Mutating a minibinder against an immunity 50 family protein

The target is an immunity 50 family protein from Burkholderiaceae.

Target sequence: MNTHDRVMNPQALTSLYGDFPSLNGAELIDANFQCNEPLLTAKFVTREKPRASPKRWPQHYDEVIIELSFIGVRRLLFREWDYKNTIDRFELDFAGNRASVRISCESGAALEFLCDWMRIESVNYGLIGTP

Starting binder sequence: MSEEELKEEGFKLYMELIKLMDRKQGVDDSAIDEAQARKSFEIMVKDAGVERVMDMLKSWIAEKANQ

This is the structural model for those sequences.
């Protein structure tokens, strides 16, 4: 089974990185849960540079901002959120009938859940120091 | 409409969404792996049924078209 089989639009990242970036060492900057769908949306900031940048991006940029949505979220655990949450380990496991997502941060923050699919909402460049 | 016809219509919506998102990023449409996209679409249909998948795709396309 391809690890991207439960990713609805994997080319949004694989066209840039060749594969899905690990997101270890990235910063988890936003998480929003809508329990009535259920849907979890999270934003990540990484300094891992793409192999190929989109033509419309500037030649020089500091980071990549990745927004992911997780659809069909169940058994959500969200604990120890802190001001800065650098990801120590970002784990996606697609081996079962559901995807398993486990994010652990250096701060002690953790985000864990099961989901049906992942959707790449957006991938954009970022500039450090912009408010 | 047969289940296979509905799945094919749904796959066309899925490809439309992927192309829309790729254009917003400036990614070349020719980089799309249609075989993998169909495999992912079939998993979505298996999990949720084609009608629900089509409803989600239509909603997504409308959302992305307005951004």
């Amino acid at each position: 089974m391809n690890t991207h089989d439960r990713v609805m639009n994997p080319q949004a990242l694989t066209s840039l990185y060749g594969d899905f970036p690990s997101l270890n060492g990235a910063e988890l900057i936003d998480a929003n849960f809508q329990c009535n769908e259920p849907l979890l949306t999270a934003k990540f900031v990484t300094r891992e540079k793409p192999r190929a940048s989109p033509k419309r991006w500037p030649q020089h940029y500091d980071e990549v901002i990745i927004e992911l949505s997780f659809i069909g979220v169940r058994r959500l655990l969200f604990r120890e959120w802190d001001y800065k949450n650098t990801i120590d380990r970002f784990e996606l496991d697609f081996a079962g009938n559901r995807a398993s997502v486990r994010i652990s941060c250096e701060s002690g923050a953790a985000l864990e859940f099961l989901c049906d699919w992942m959707r790449i909402e957006s991938v954009n460049y970022g500039l450090i120091g912009t408010p | 409409m047969s289940e296979e016809e509905l799945k094919e219509e749904g796959f066309k919506l899925y490809m439309e969404l992927i192309k829309l998102m790729d254009r917003k990023q400036g990614v070349d449409d020719s980089a799309i792996d249609e075989a993998q996209a169909r495999k992912s679409f079939e998993i979505m249909v298996k999990d949720a049924g084609v009608e629900r998948v089509m409803d989600m795709l239509k909603s997504w396309i409308a959302e992305k078209a307005n951004q």

Nothing here comes from measurement; every structure and every outcome is predicted.

The first trial is I18N, in helix 1 of the binder, where the isoleucine rests against target Q11. The modelled interaction gets much stronger. The asparagine hydrogen-bonds to target Q11 and the backbone of M8 and lies against N9, so a small amide probably suits this polar patch better than a hydrocarbon does. This becomes the working design.

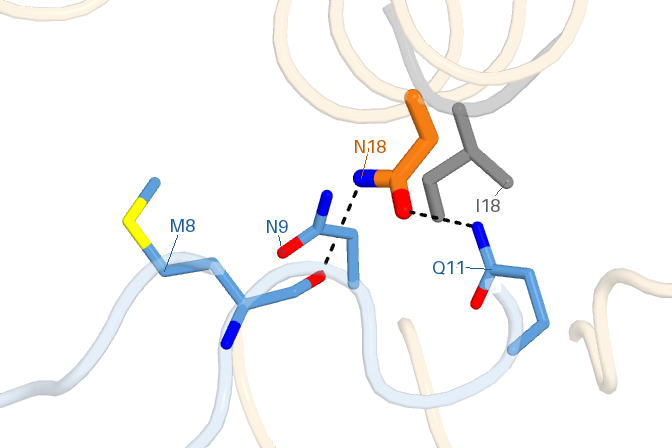
I18N with target M8, N9 and Q11, the old side chain in gray, the new one in orange and the target residues in blue. Only one of the repeated predictions is pictured each time, with dashes for its possible hydrogen bonds; some don't hold up in repeat predictions, and the text doesn't count them.

The next trial combines L20V and Q36H. Binder L20, in helix 1, has no lasting contact with the target, while Q36, in helix 2, touches target H4 and hydrogen-bonds to D5. The pair is predicted to be helpful and joins the working design. The valine also stays off the target, whereas the histidine lies against target T3 and P10 and hydrogen-bonds to the H4 backbone. The ring's fit is the likelier cause, but neither mutation is tested alone.

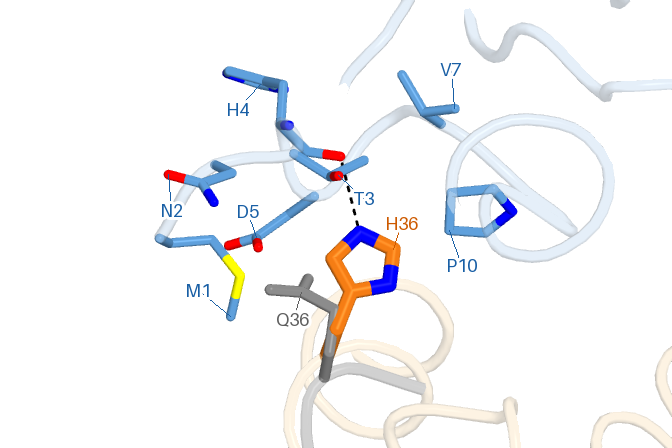
Q36H with nearby target residues, including T3, H4, D5 and P10.

Q25N shortens a helix 1 glutamine that touches target S122 and V123 and hydrogen-bonds to the V123 backbone. The calculation favors it, and it is carried forward. The asparagine keeps that bond and adds another to the backbone of target E121, which suggests that the shorter amide lines up better with the exposed backbone of this strand.

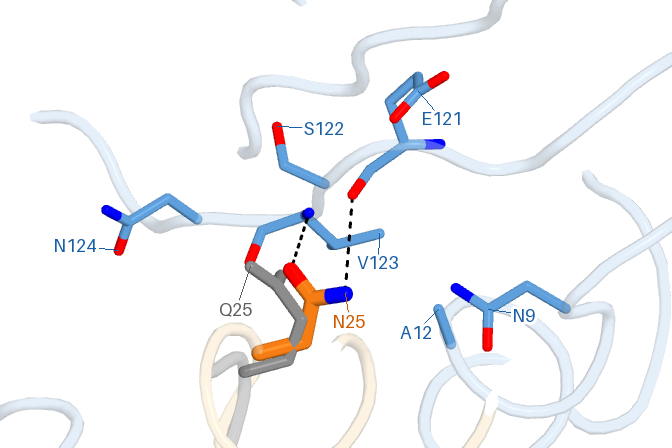
Q25N with nearby target residues, including E121, S122 and V123.

W60Y replaces the helix 3 tryptophan that covers target M8, I71 and R119. The modelled interaction gets weaker, so the tryptophan stays. Tyrosine hydrogen-bonds to target R119 and E121 but no longer reaches M8 or I71. The new polar contacts apparently do not repay the loss of nonpolar surface buried by the larger ring.

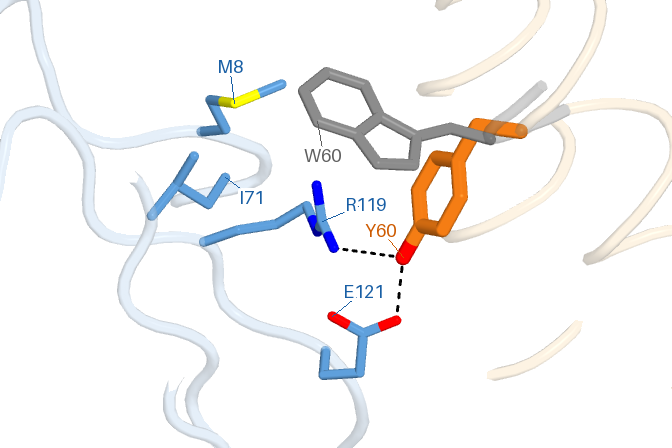
W60Y with target M8, I71, R119 and E121.

Another trial pairs W60Y with K39R, at a helix 2 lysine that leans on target D5. This combination is disfavored by the calculation and is dropped. The arginine forms a salt bridge with D5, while the tyrosine retains only target R119. Losing the tryptophan could account for the result, and the salt bridge does not rescue it.

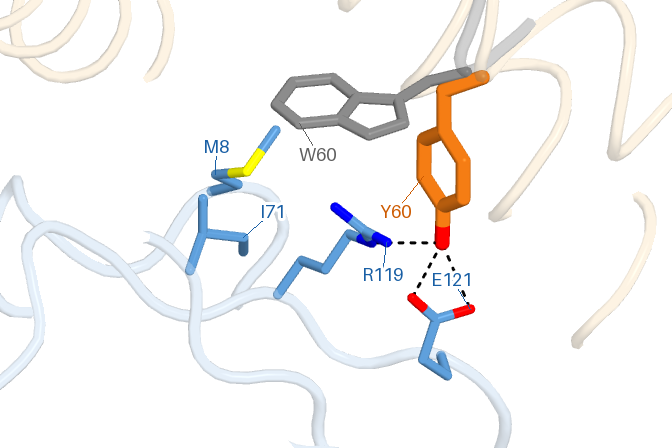
W60Y in the variant that also carries K39R, with target M8, I71, R119 and E121.

Y14M changes a helix 1 tyrosine that, in the working design, only grazes target M8 and N9. It is predicted to be harmful and is not kept. Methionine actually settles more closely against M8, so the contacts do not explain the loss. The ring may help support the binder's own helices.

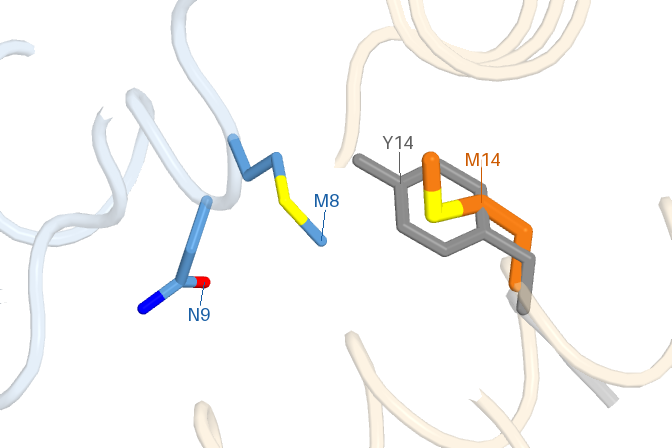
Y14M with target M8 and N9.

K39E reverses the charge of the binder lysine beside target D5. The modelled interaction gets much weaker, and the lysine is retained. Glutamate puts its carboxylate near that of D5, making repulsion the likely cause. Binder M21 and I43 also lose touch with target N9 and W117, respectively.

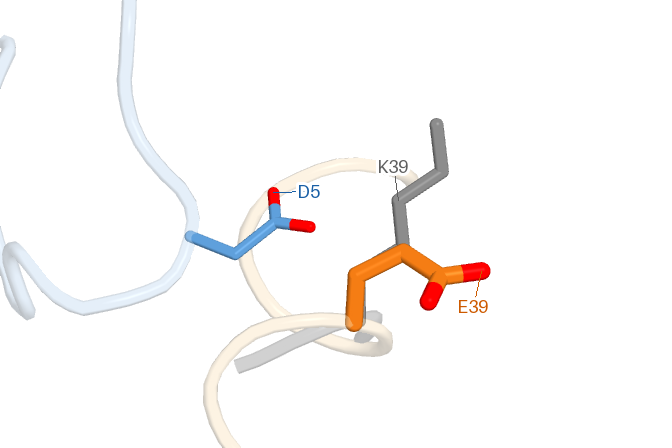
K39E with target D5.

I43Y enlarges a helix 2 residue that sits among target D5, R6 and W117. The calculation strongly disfavors it, leaving the working design unchanged. Tyrosine still touches D5 and R6, and hydrogen-bonds to R6, but it loses W117, and binder K39 comes away from D5. The site seems to fit a compact aliphatic group better than a long aromatic one.

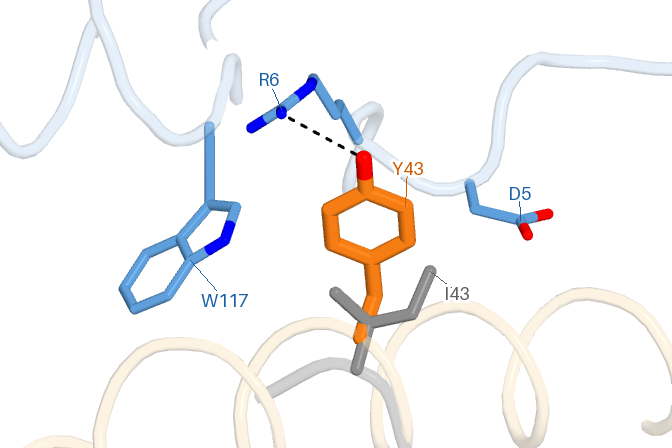
I43Y with target D5, R6 and W117.

D47Q, a turn further along helix 2, replaces an aspartate that forms salt bridges with target R6 and R98. The mutation is predicted to be very harmful and is set aside. Glutamine offers only a hydrogen bond to the backbone of target N97, probably a poor exchange for a negative charge held by the arginines.

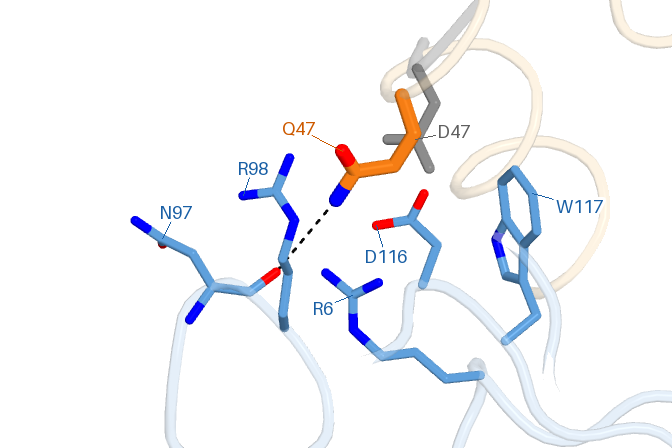
D47Q with target R6, N97, R98, D116 and W117.

D47L puts a hydrophobic side chain in place of the same partner of target R6 and R98. The modelled interaction gets much weaker, so the aspartate remains. Leucine lies against target D116 and W117, but that added surface apparently cannot stand in for the charge pairing.

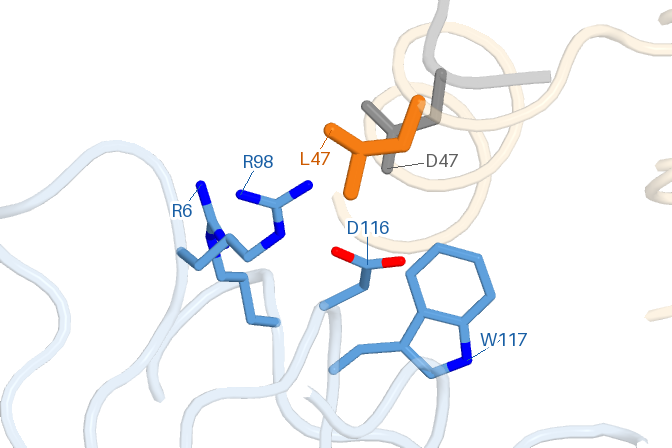
D47L with target R6, R98, D116 and W117.

I32G removes a side chain from the binder loop between helices 1 and 2, where isoleucine just brushes target Q11. It is strongly disfavored by the calculation and discarded. Glycine's own contact is just as faint, but Q11 loses its hydrogen bond from binder N18 and its contact with binder A31. A more flexible loop may unsettle the residues around Q11.

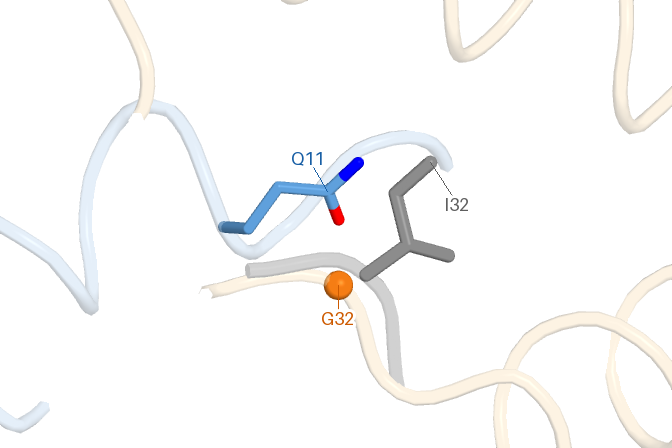
I32G with target Q11.

K24L and W60Y are then tried together. Binder K24, in helix 1, makes no persistent target contact, and W60 covers target M8, I71 and R119. The pair is predicted to be very harmful and is not adopted. The leucine stays clear of the target, and the tyrosine again keeps R119 while losing M8 and I71. The drop is larger than with W60Y alone, so K24L may add a cost here, though not through any contact of its own.

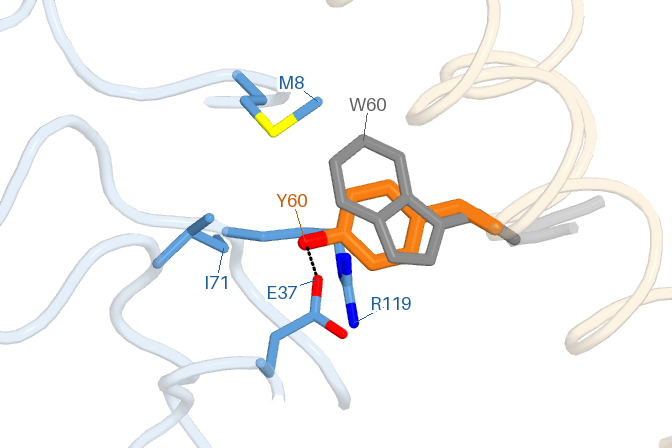
W60Y in the variant that also carries K24L, with target M8, E37, I71 and R119.

The next trial combines K24L with K39R, changing the binder lysine that lies off the interface and the one against target D5. The calculation strongly disfavors the pair, and both lysines stay. The binder cannot be placed reliably on the target, so there are no contacts to interpret, and neither mutation can be singled out.

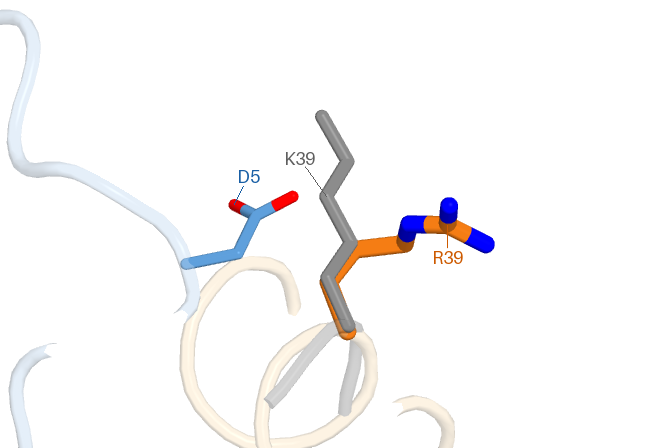
K39R with target D5, the variant laid onto the working design's pose.

D22E lengthens a helix 1 aspartate that touches and hydrogen-bonds to target Q11. The modelled interaction gets weaker, and the mutation is dropped. Glutamate only skims target Q11 and R56, and binder N18 also loses its bond to Q11. Since the charge is unchanged, the extra length is the likely problem.

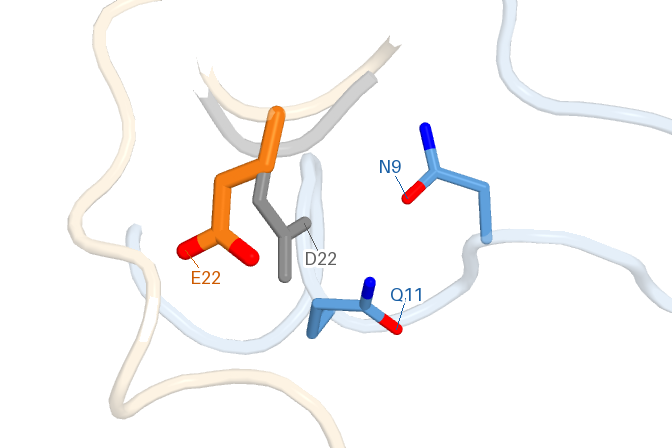
D22E with target N9 and Q11.

D22S alters that same partner of target Q11, this time together with K24L at the binder's noncontacting lysine. The pair is predicted to be harmless but brings no clear gain, so the working design stands. Serine keeps the hydrogen bond to Q11, while the leucine grazes target R56 and the backbone of binder N25 hydrogen-bonds to it. A short hydrogen-bonding group may matter more than charge at position 22, although the mutations could be offsetting each other.

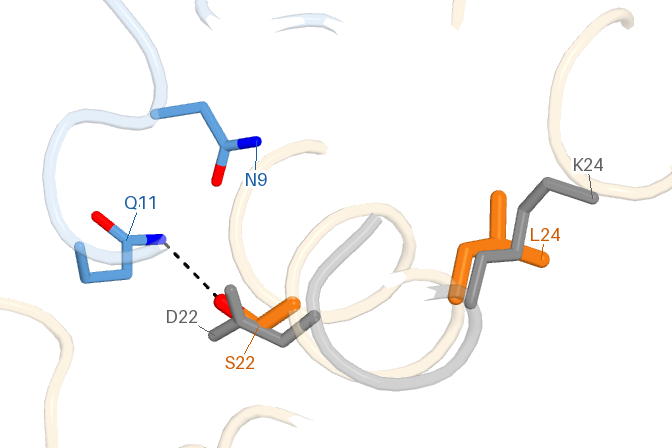
D22S and K24L with target N9 and Q11.

Y14Q returns to the binder tyrosine at the edge of target M8 and N9. The calculation disfavors it heavily, and the tyrosine is kept. Glutamine makes only a glancing contact with M8, while binder N18, M21 and I43 lose their respective contacts with target Q11, N9 and W117. Taken with Y14M, this suggests that a bulky, largely nonpolar residue here helps position the binding face.

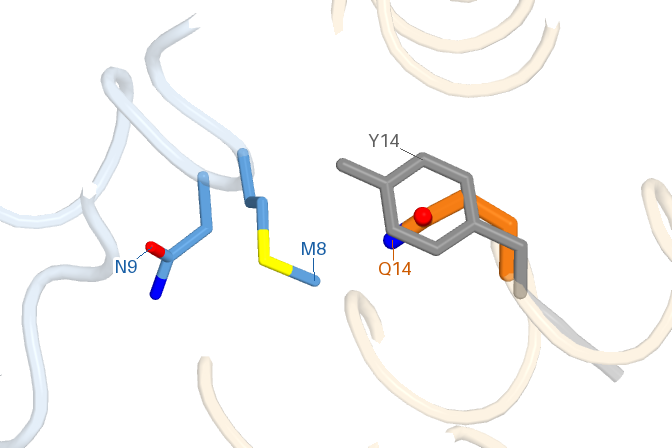
Y14Q with target M8 and N9.

D47N swaps the binder aspartate that bridges target R6 and R98 for an amide of nearly the same shape. The modelled interaction gets much weaker, and the change is not kept. Asparagine rests on target W117, and the salt bridges are gone. Because size hardly changes, this is the clearest sign that the charge is what counts.

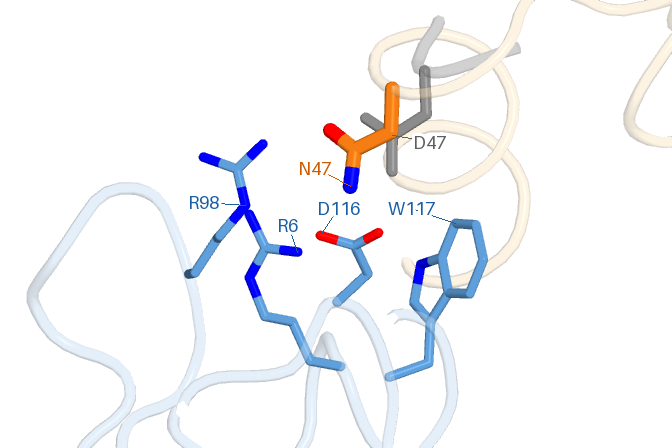
D47N with target R6, R98, D116 and W117.

N18I is combined with I43E, restoring isoleucine where binder N18 hydrogen-bonds to target Q11 and placing an acid where binder I43 meets target D5, R6 and W117. The pair is predicted to be very harmful and is discarded. The isoleucine only brushes target N9 and Q11. The glutamate keeps W117 and forms a salt bridge with R6, but sits close to the negative D5. The first trial suggests that the reversion is costly, so the glutamate's share is uncertain.

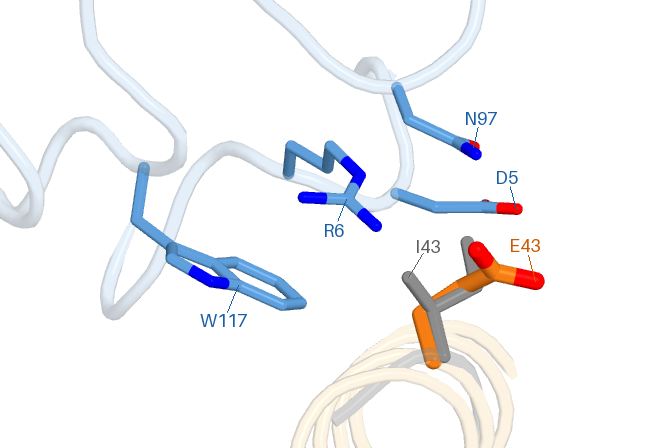
I43E with target D5, R6, N97 and W117.

The best design overall carries I18N, L20V, Q25N and Q36H. Its modelled interaction is much stronger than that of the starting binder, and its interface is predicted with confidence.

Final binder sequence: MSEEELKEEGFKLYMELNKVMDRKNGVDDSAIDEAHARKSFEIMVKDAGVERVMDMLKSWIAEKANQ

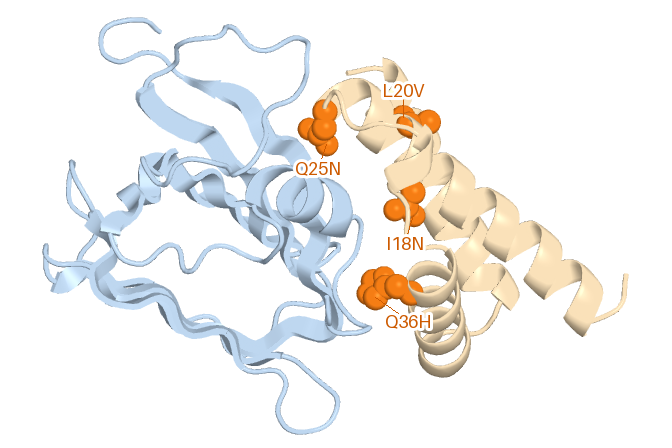
The whole final complex, with the target in pale blue, the binder in pale orange and the side chains changed by I18N, L20V, Q25N and Q36H as orange spheres.

Along binder helix 1, the predictions favor short polar side chains: asparagine at 18 for target Q11, asparagine at 25 for the backbone of target E121 and V123, and aspartate, or perhaps serine, at 22, again for Q11. On helix 2 they favor aspartate at 47 to pair with target R6 and R98, lysine at 39 beside target D5, and a compact isoleucine at 43. Histidine at 36 appears to suit target T3, H4 and P10, though it is only introduced together with L20V. The nonpolar part of the interface comes largely from binder I43, M44 and W60, which between them cover target M8, I71 and W117, and tryptophan is preferred to tyrosine at 60.

The predictions argue against neutralizing binder position 47, putting an acid at 39 or a tyrosine at 43, and lengthening the side chains at 22 or 25. They also favor leaving binder Y14 and I32 in place: these hardly contact the target, yet they may hold the residues that do in position.